Side-chain swaps in a minibinder for adenylyl-sulfate kinase

A phenylalanine projects from a helix of bacterial adenylyl-sulfate kinase, amid leucines and valines bordered by charged and polar residues. This patch is the target site for a 63-residue helical minibinder. All structures and binding effects here are computed estimates that await experimental testing.

Target sequence: MSANVDGFTLWFTGLSGSGKTTLARQVWRELRARGLKVEVLDGDVVRQNLSKGLGFSKEDRDTNIRRIGFVCNLLSRNGVIAIAAAISPYRAVRDEVRASQDTGRFVEVFLDCPIELLMKRDVKGLYQKALTGKVENFTGISDPYEPPENPEIVLHTDQETEEQSMAKILAWLEERGYVPPYHDHAPERACP

Starting binder: MKSEIELAREKYEELLREYGIKGSEEALNFLEVIMSFVEGLSEETIYNLVRDFIELYPELFER

Predicted complex (target, then binder):
């Protein structure tokens, strides 16, 4: 039988380009390989499917985050691990989502990457567009980003490989009983 | 074999009738998008998810 794991929410927050989506998908792949029920709610995908028509004002960003939080709660209370990957720049709405999780199991992962490095890498050209005014309401440039005060996990993605960052996440989850320790899939247990 | 979305839609309609409430196009669409993110759920889990959806998102069903 598949491993029996209570659902929870794993929430990635951080600036654009900090590695949120990449890490979220790697964790998703690993947990699925272990036989767990897990799904990813990527902020860009959610905007295309659930939040079409919302802009990037604080009000619209908060609305989008509340929608993601609702889906996370729905999944997690039904035994599905919900992974969210969104900039989610405002602390108050992230804390609102945390408080709304009926399982009480919300794991906030802060990707702490210096904005200067993100601007230098600028893989998609978005930081350049924000700096020249071609994109408005860009988090970290024209709009604020409010770091979490008490995240469960902090990753320094400018100082770590993706493998190291994923190992930190998995170790944290395993050590606190969110997922079973990895040995050879779900571990066999002695009968009580 | 019914797909997970088809099963969710059936349970959605069943529960609306049981609860005596009116659905909306927006609520059904939202449910269907949610179901597009999941796979491998048992029929019982899908039923519970749909029930929770209706009960936890009341602004789509009560005004």
């Amino acid at each position: 039988m598949s491993a029996n794991v209570d659902g929870f929410t794993l929430w990635f927050t951080g600036l654009s380009g900090s590695g949120k989506t990449t890490l979220a998908r790697q964790v998703w792949r690993e947990l699925r390989a272990r036989g767990l029920k897990v799904e990813v709610l990527d902020g860009d995908v959610v905007r295309q499917n659930l939040s079409k028509g919302l802009g990037f004002s604080k009000e619209d960003r908060d609305t989008n985050i509340r929608r993601i939080g609702f889906v996370c709660n729905l999944l997690s209370r039904n035994g599905v691990i919900a992974i969210a990957a969104a900039i989610s720049p405002y602390r108050a709405v992230r804390d609102e989502v945390r408080a709304s999780q009926d399982t009480g199991r919300f794991v906030e992962v802060f990707l702490d990457c210096p904005i200067e490095l993100l601007m230098k890498r600028d893989v998609k050209g978005l930081y350049q567009k924000a700096l020249t005014g071609k994109v408005e309401n860009f988090t970290g440039i024209s709009d604020p980003y409010e770091p979490p005060e008490n995240p469960e996990i902090v990753l320094h993605t400018d100082q770590e490989t993706e493998e190291q960052s994923m190992a930190k996440i998995l170790a944290w989850l395993e050590e606190r009983g969110y997922v079973p320790p990895y040995h050879d899939h779900a571990p066999e247990r002695a009968c009580p | 074999m019914k797909s997970e979305i088809e099963l969710a839609r059936e349970k959605y309609e069943e529960l609306l009738r049981e609860y005596g409430i009116k659905g909306s196009e927006e609520a059904l669409n939202f449910l269907e998008v949610i179901m597009s993110f999941v796979e491998g759920l048992s029929e019982e889990t899908i039923y519970n998810l749909v029930r929770d959806f209706i009960e936890l998102y009341p602004e789509l069903f009560e005004r």

That phenylalanine, target F70, initially meets binder F30 from helix 2 and binder F53 and Y57 from helix 3.

Is V33Y+L49T an upgrade over the starting design? Prediction: no, a downgrade, so the start is kept. Binder V33 in helix 2 originally rests on target L50, and binder L49 in helix 3 on target L74. The variant cannot be placed reliably, so its contacts offer no explanation.

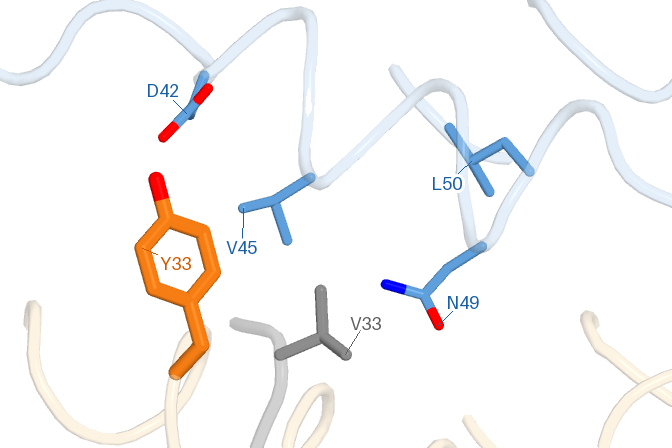
V33Y near target D42, V45, N49 and L50, with the old side chain gray, the new one orange and target residues blue. Throughout, dashed lines are the polar contacts of just the one model drawn; a bond that most other predictions lack is treated as absent in the text.

Would ordering R9K give a better binder? Prediction: no, an equivalent one, and the swap is dropped. Neither side chain at this helix 1 position makes lasting contact with the target, and the charge is conserved.

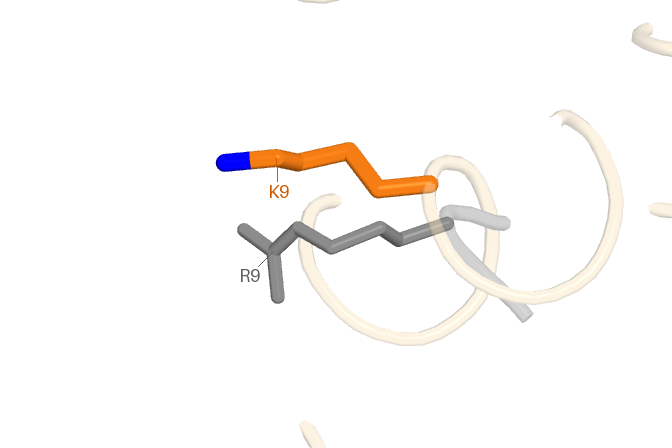
R9K, with no target residue close enough to draw.

True or false: L60Q binds less tightly than the starting design. Prediction: false; it is expected to bind far more tightly and becomes the best design so far. Neither leucine nor glutamine at this helix 3 position steadily touches the target, but binder F30 gains target R67 and binder P58 gains target F70. The effect may be indirect, through how the end of helix 3 settles.

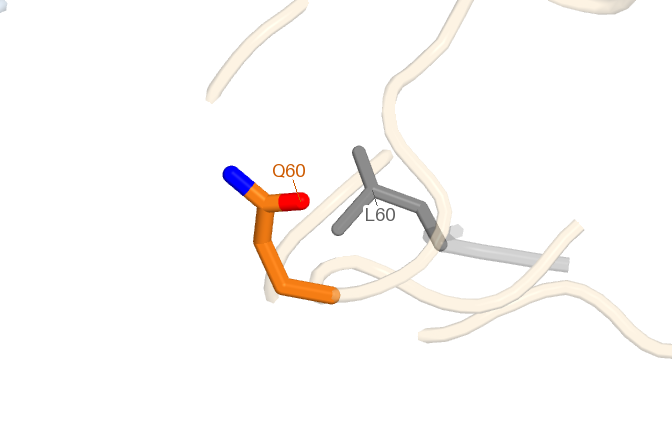
L60Q, with the old binder laid onto the new pose and no target residue close enough to draw.

Is V33F+F37K likely to gain or lose affinity against the new best design? Prediction: neither; affinity probably holds, and the pair is set aside. In helix 2, binder F37 covers target L41, V45 and V46, whereas lysine only grazes target E39 and V40. Binder F33 keeps valine's contacts with target N49 and L50 and adds V45 and V46, so one ring may compensate for the other.

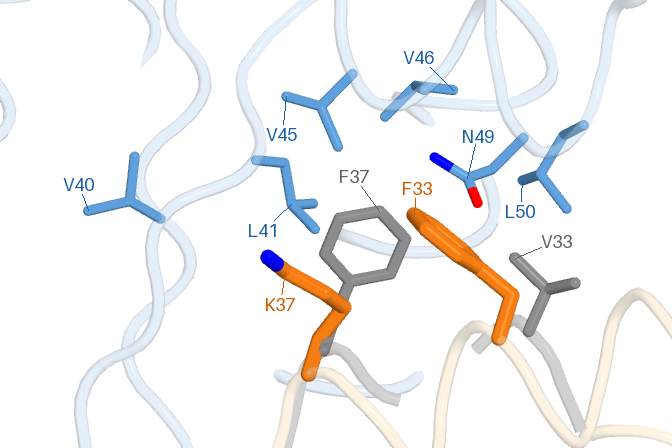
V33F+F37K beside target V40, L41, V45, V46, N49 and L50.

Is L41F+Y57Q an upgrade over the best design so far? Prediction: no, a downgrade, and it is not kept. Binder loop position 41 goes from brushing target V80 to resting against it, as does helix 3 position 57 with target F70. However, the contacts that binder F30 and P58 gained with L60Q disappear, which may outweigh this.

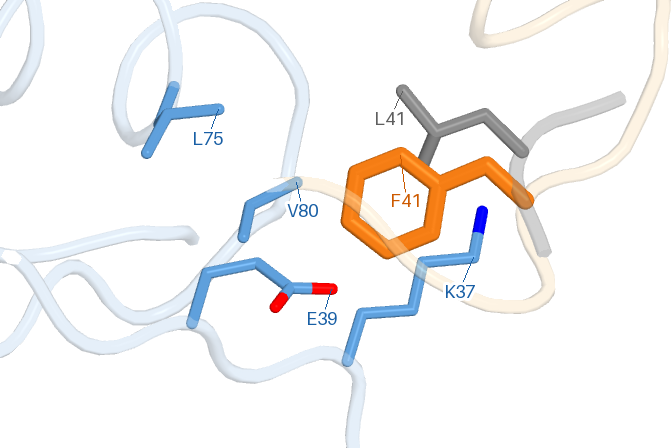
L41F near target K37, E39, L75 and V80.

Would ordering I21A+N29S give a better binder? Prediction: yes, a better one, and both swaps carry forward. Neither binder loop position 21 nor helix 2 position 29 holds a target contact before or after, so the contacts leave this gain unexplained.

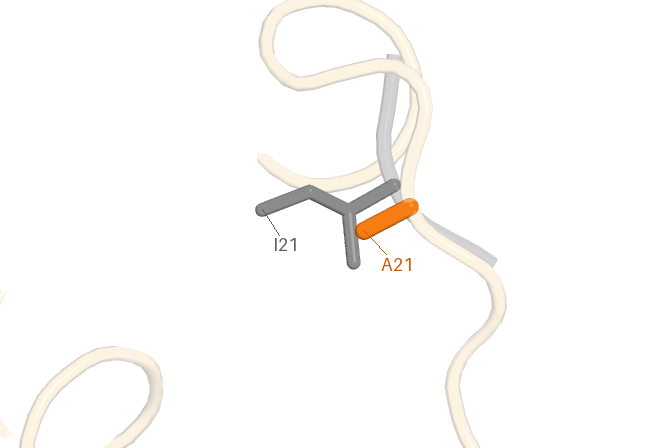
I21A, with no target residue within drawing distance.

True or false: F30L+F37K binds less tightly than the best design so far. Prediction: true; modelled binding weakens, and the pair is dropped. Binder F30 spans target L50, R67 and F70, while leucine reaches only L50. Binder position 37 trades target L41, V46 and N49 for E39, and the binder loop loses a backbone hydrogen bond. New contacts elsewhere apparently fail to compensate.

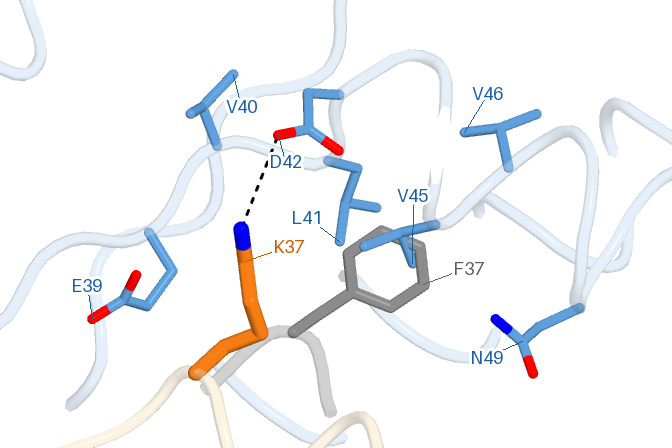
F37K near target E39, L41, V45, V46 and N49.

Is F30Y+I34L likely to gain or lose affinity? Prediction: likely to lose a great deal, so neither swap stays. Binder Y30 keeps target L50 but loses R67 and F70, perhaps because its hydroxyl is awkward to bury. Binder position 34, also in helix 2, adds target L74 to V71, while binder F61 loses target R66. Either swap could be responsible.

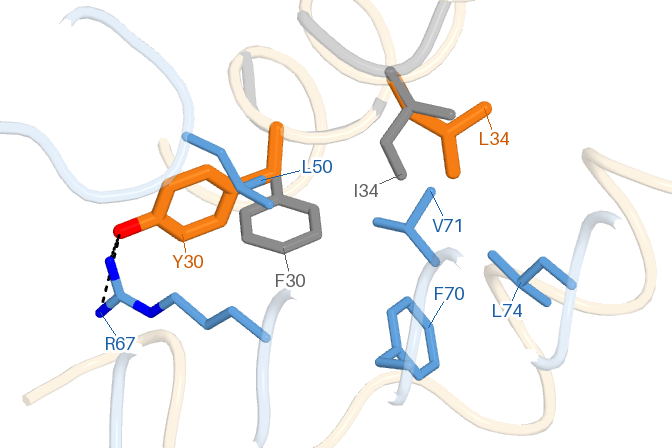
F30Y+I34L beside target L50, R67, F70, V71 and L74.

Is F30I+I34A an upgrade? Prediction: no, a large downgrade, and it is discarded. Binder F30 and I34 together cover target L50, R67, F70 and V71. Smaller side chains plausibly leave this surface underfilled, though there is no dependable model of the new complex to confirm it.

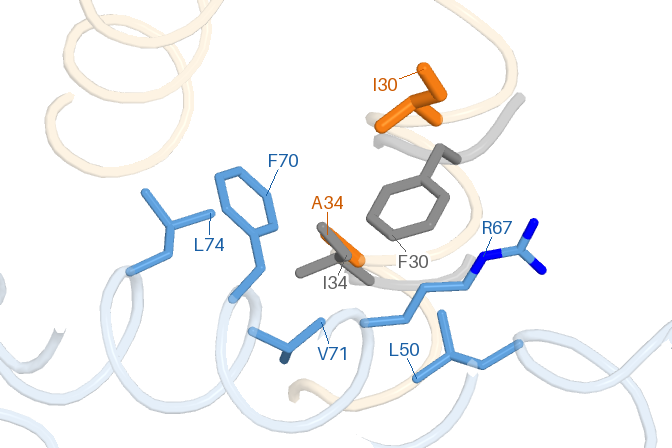
F30I+I34A beside target L50, R67, F70, V71 and L74.

Would ordering F37K+T45I give a better binder? Prediction: no, a far worse one, and the best design stands. Binder position 37 gives up target L41, V46 and N49 for glancing contact with E39 and V45; a charged group probably suits this largely nonpolar patch poorly. Helix 3 position 45 goes from skimming target N78 to leaning on target K37, and binder R63 loses its salt bridge to target D60.

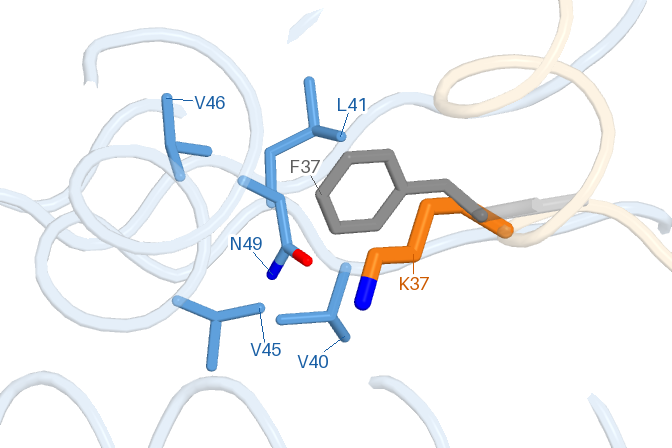
F37K near target V40, L41, V45, V46 and N49.

True or false: E39D+E59R binds less tightly than the best design so far. Prediction: false; computed binding is tighter, and both swaps are kept. Binder loop position 39 retains its backbone hydrogen bond to target E39, and helix 3 position 59 has no stable target contact either way. Binder Q60 replaces P58 against target F70, while binder F61 loses contact with target R66 and a backbone hydrogen bond to R67. These shifts do not clearly explain the gain.

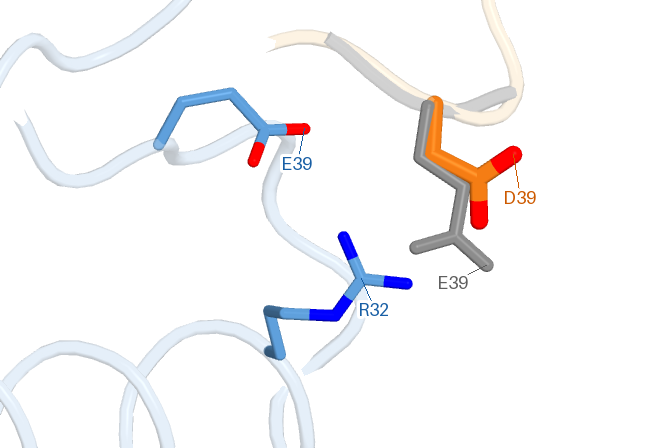
E39D near target R32 and E39.

Is L49F likely to gain or lose affinity against this updated design? Prediction: likely to lose it, so leucine stays. The ring keeps target L74 and adds L75, but binder I34 loses its own contact with L74. The extra bulk may crowd out a neighbour.

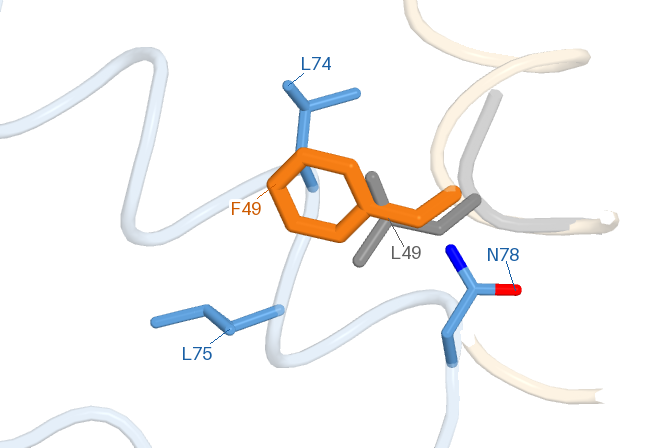
L49F beside target L74, L75 and N78.

Is F37V+D52W an upgrade? Prediction: no, a large downgrade, and it is dropped. Of target L41, V46 and N49, binder V37 reaches only N49. In helix 3, binder D52 forms a salt bridge with target R77 and a hydrogen bond with N78, whereas tryptophan simply lies against R77. Lost nonpolar coverage and lost polar pairing could both contribute.

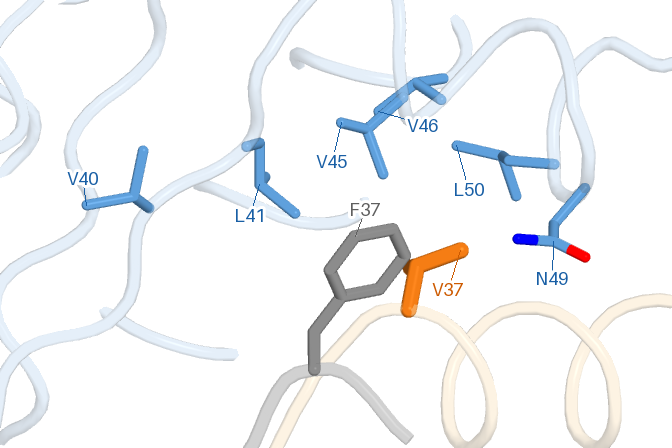
F37V near target L41, V45, V46, N49 and L50.

Would ordering L49M+F61Y give a better binder? Prediction: no, a worse one, and it is not adopted. Binder M49 extends beyond target L74 to L75 and N78. In helix 3, binder F61 touches target R67 and F70, but tyrosine keeps only F70, and binder Y57 loses F70. Wider reach in one place seemingly does not offset losses in another.

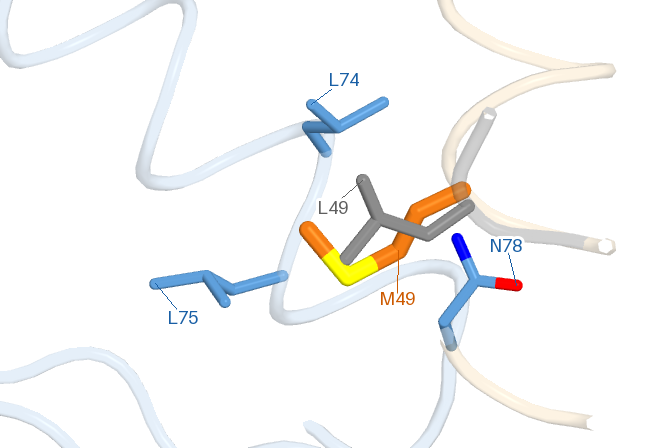
L49M beside target L74, L75 and N78.

True or false: T45I+L49F binds less tightly than the best design so far. Prediction: true; weaker binding is expected, and the pair is dropped. Binder position 45 exchanges a light touch on target N78 for K37 and V80, and binder F49 adds target L75. As with L49F alone, binder I34 loses target L74, suggesting the same crowding.

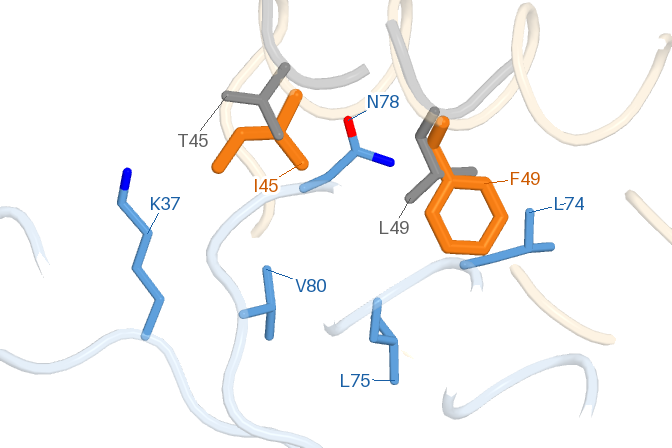
T45I+L49F near target K37, L74, L75, N78 and V80.

Is Y57M+F61H likely to gain or lose affinity? Prediction: likely to lose heavily, so neither swap is kept. Binder position 57 still meets target F70, but histidine holds neither of binder F61's contacts with target R67 and F70. Binder F30 also loses R67, and binder Q60 loses F70. The more polar ring may loosen this cluster, though its effect is not isolated.

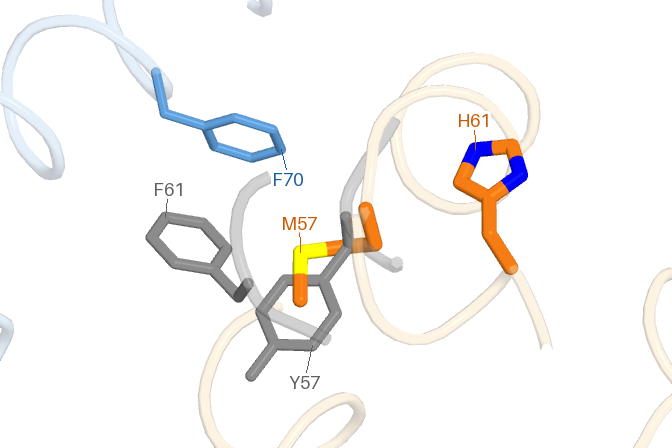
Y57M+F61H near target F70, with the old binder laid onto the new pose.

The best design overall carries I21A+N29S+E39D+E59R+L60Q. It is predicted to bind far better than the start, with a confidently modelled interface.

Final binder: MKSEIELAREKYEELLREYGAKGSEEALSFLEVIMSFVDGLSEETIYNLVRDFIELYPRQFER

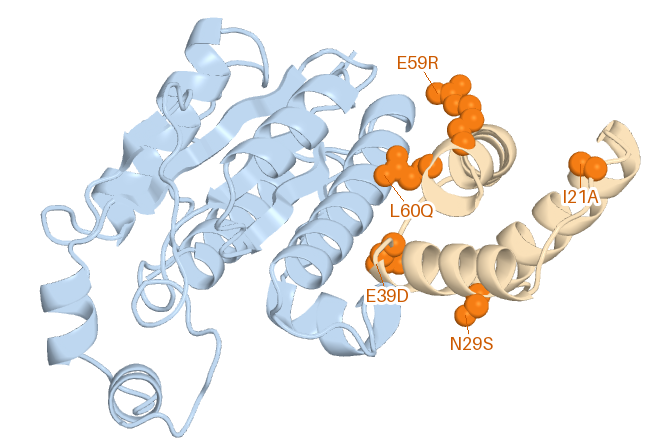
The final complex, with the target pale blue, the binder pale orange and side chains that differ from the start as orange spheres.

The predictions favor a hydrophobic face on binder helix 2: F30 against target L50, R67 and F70, V33 against N49 and L50, I34 against V71 and L74, and F37 against L41, V46 and N49. On helix 3, they favor leucine at binder position 49 against target L74, with binder F53, L56, Y57 and F61 around target F70. At the polar edge, binder D52 pairs with target R77 and N78, and the binder loop makes backbone hydrogen bonds to target K37 and E39. Glutamine is preferred to leucine at binder position 60, so positions outside the initial contacts also deserve attention.

The predictions argue against replacing binder F30, L49, D52 or F61, although most of that evidence comes from paired swaps. Losing binder F37 is tolerated only alongside a new phenylalanine at position 33. Added bulk is best avoided where it costs a neighbouring side chain its contact with the target.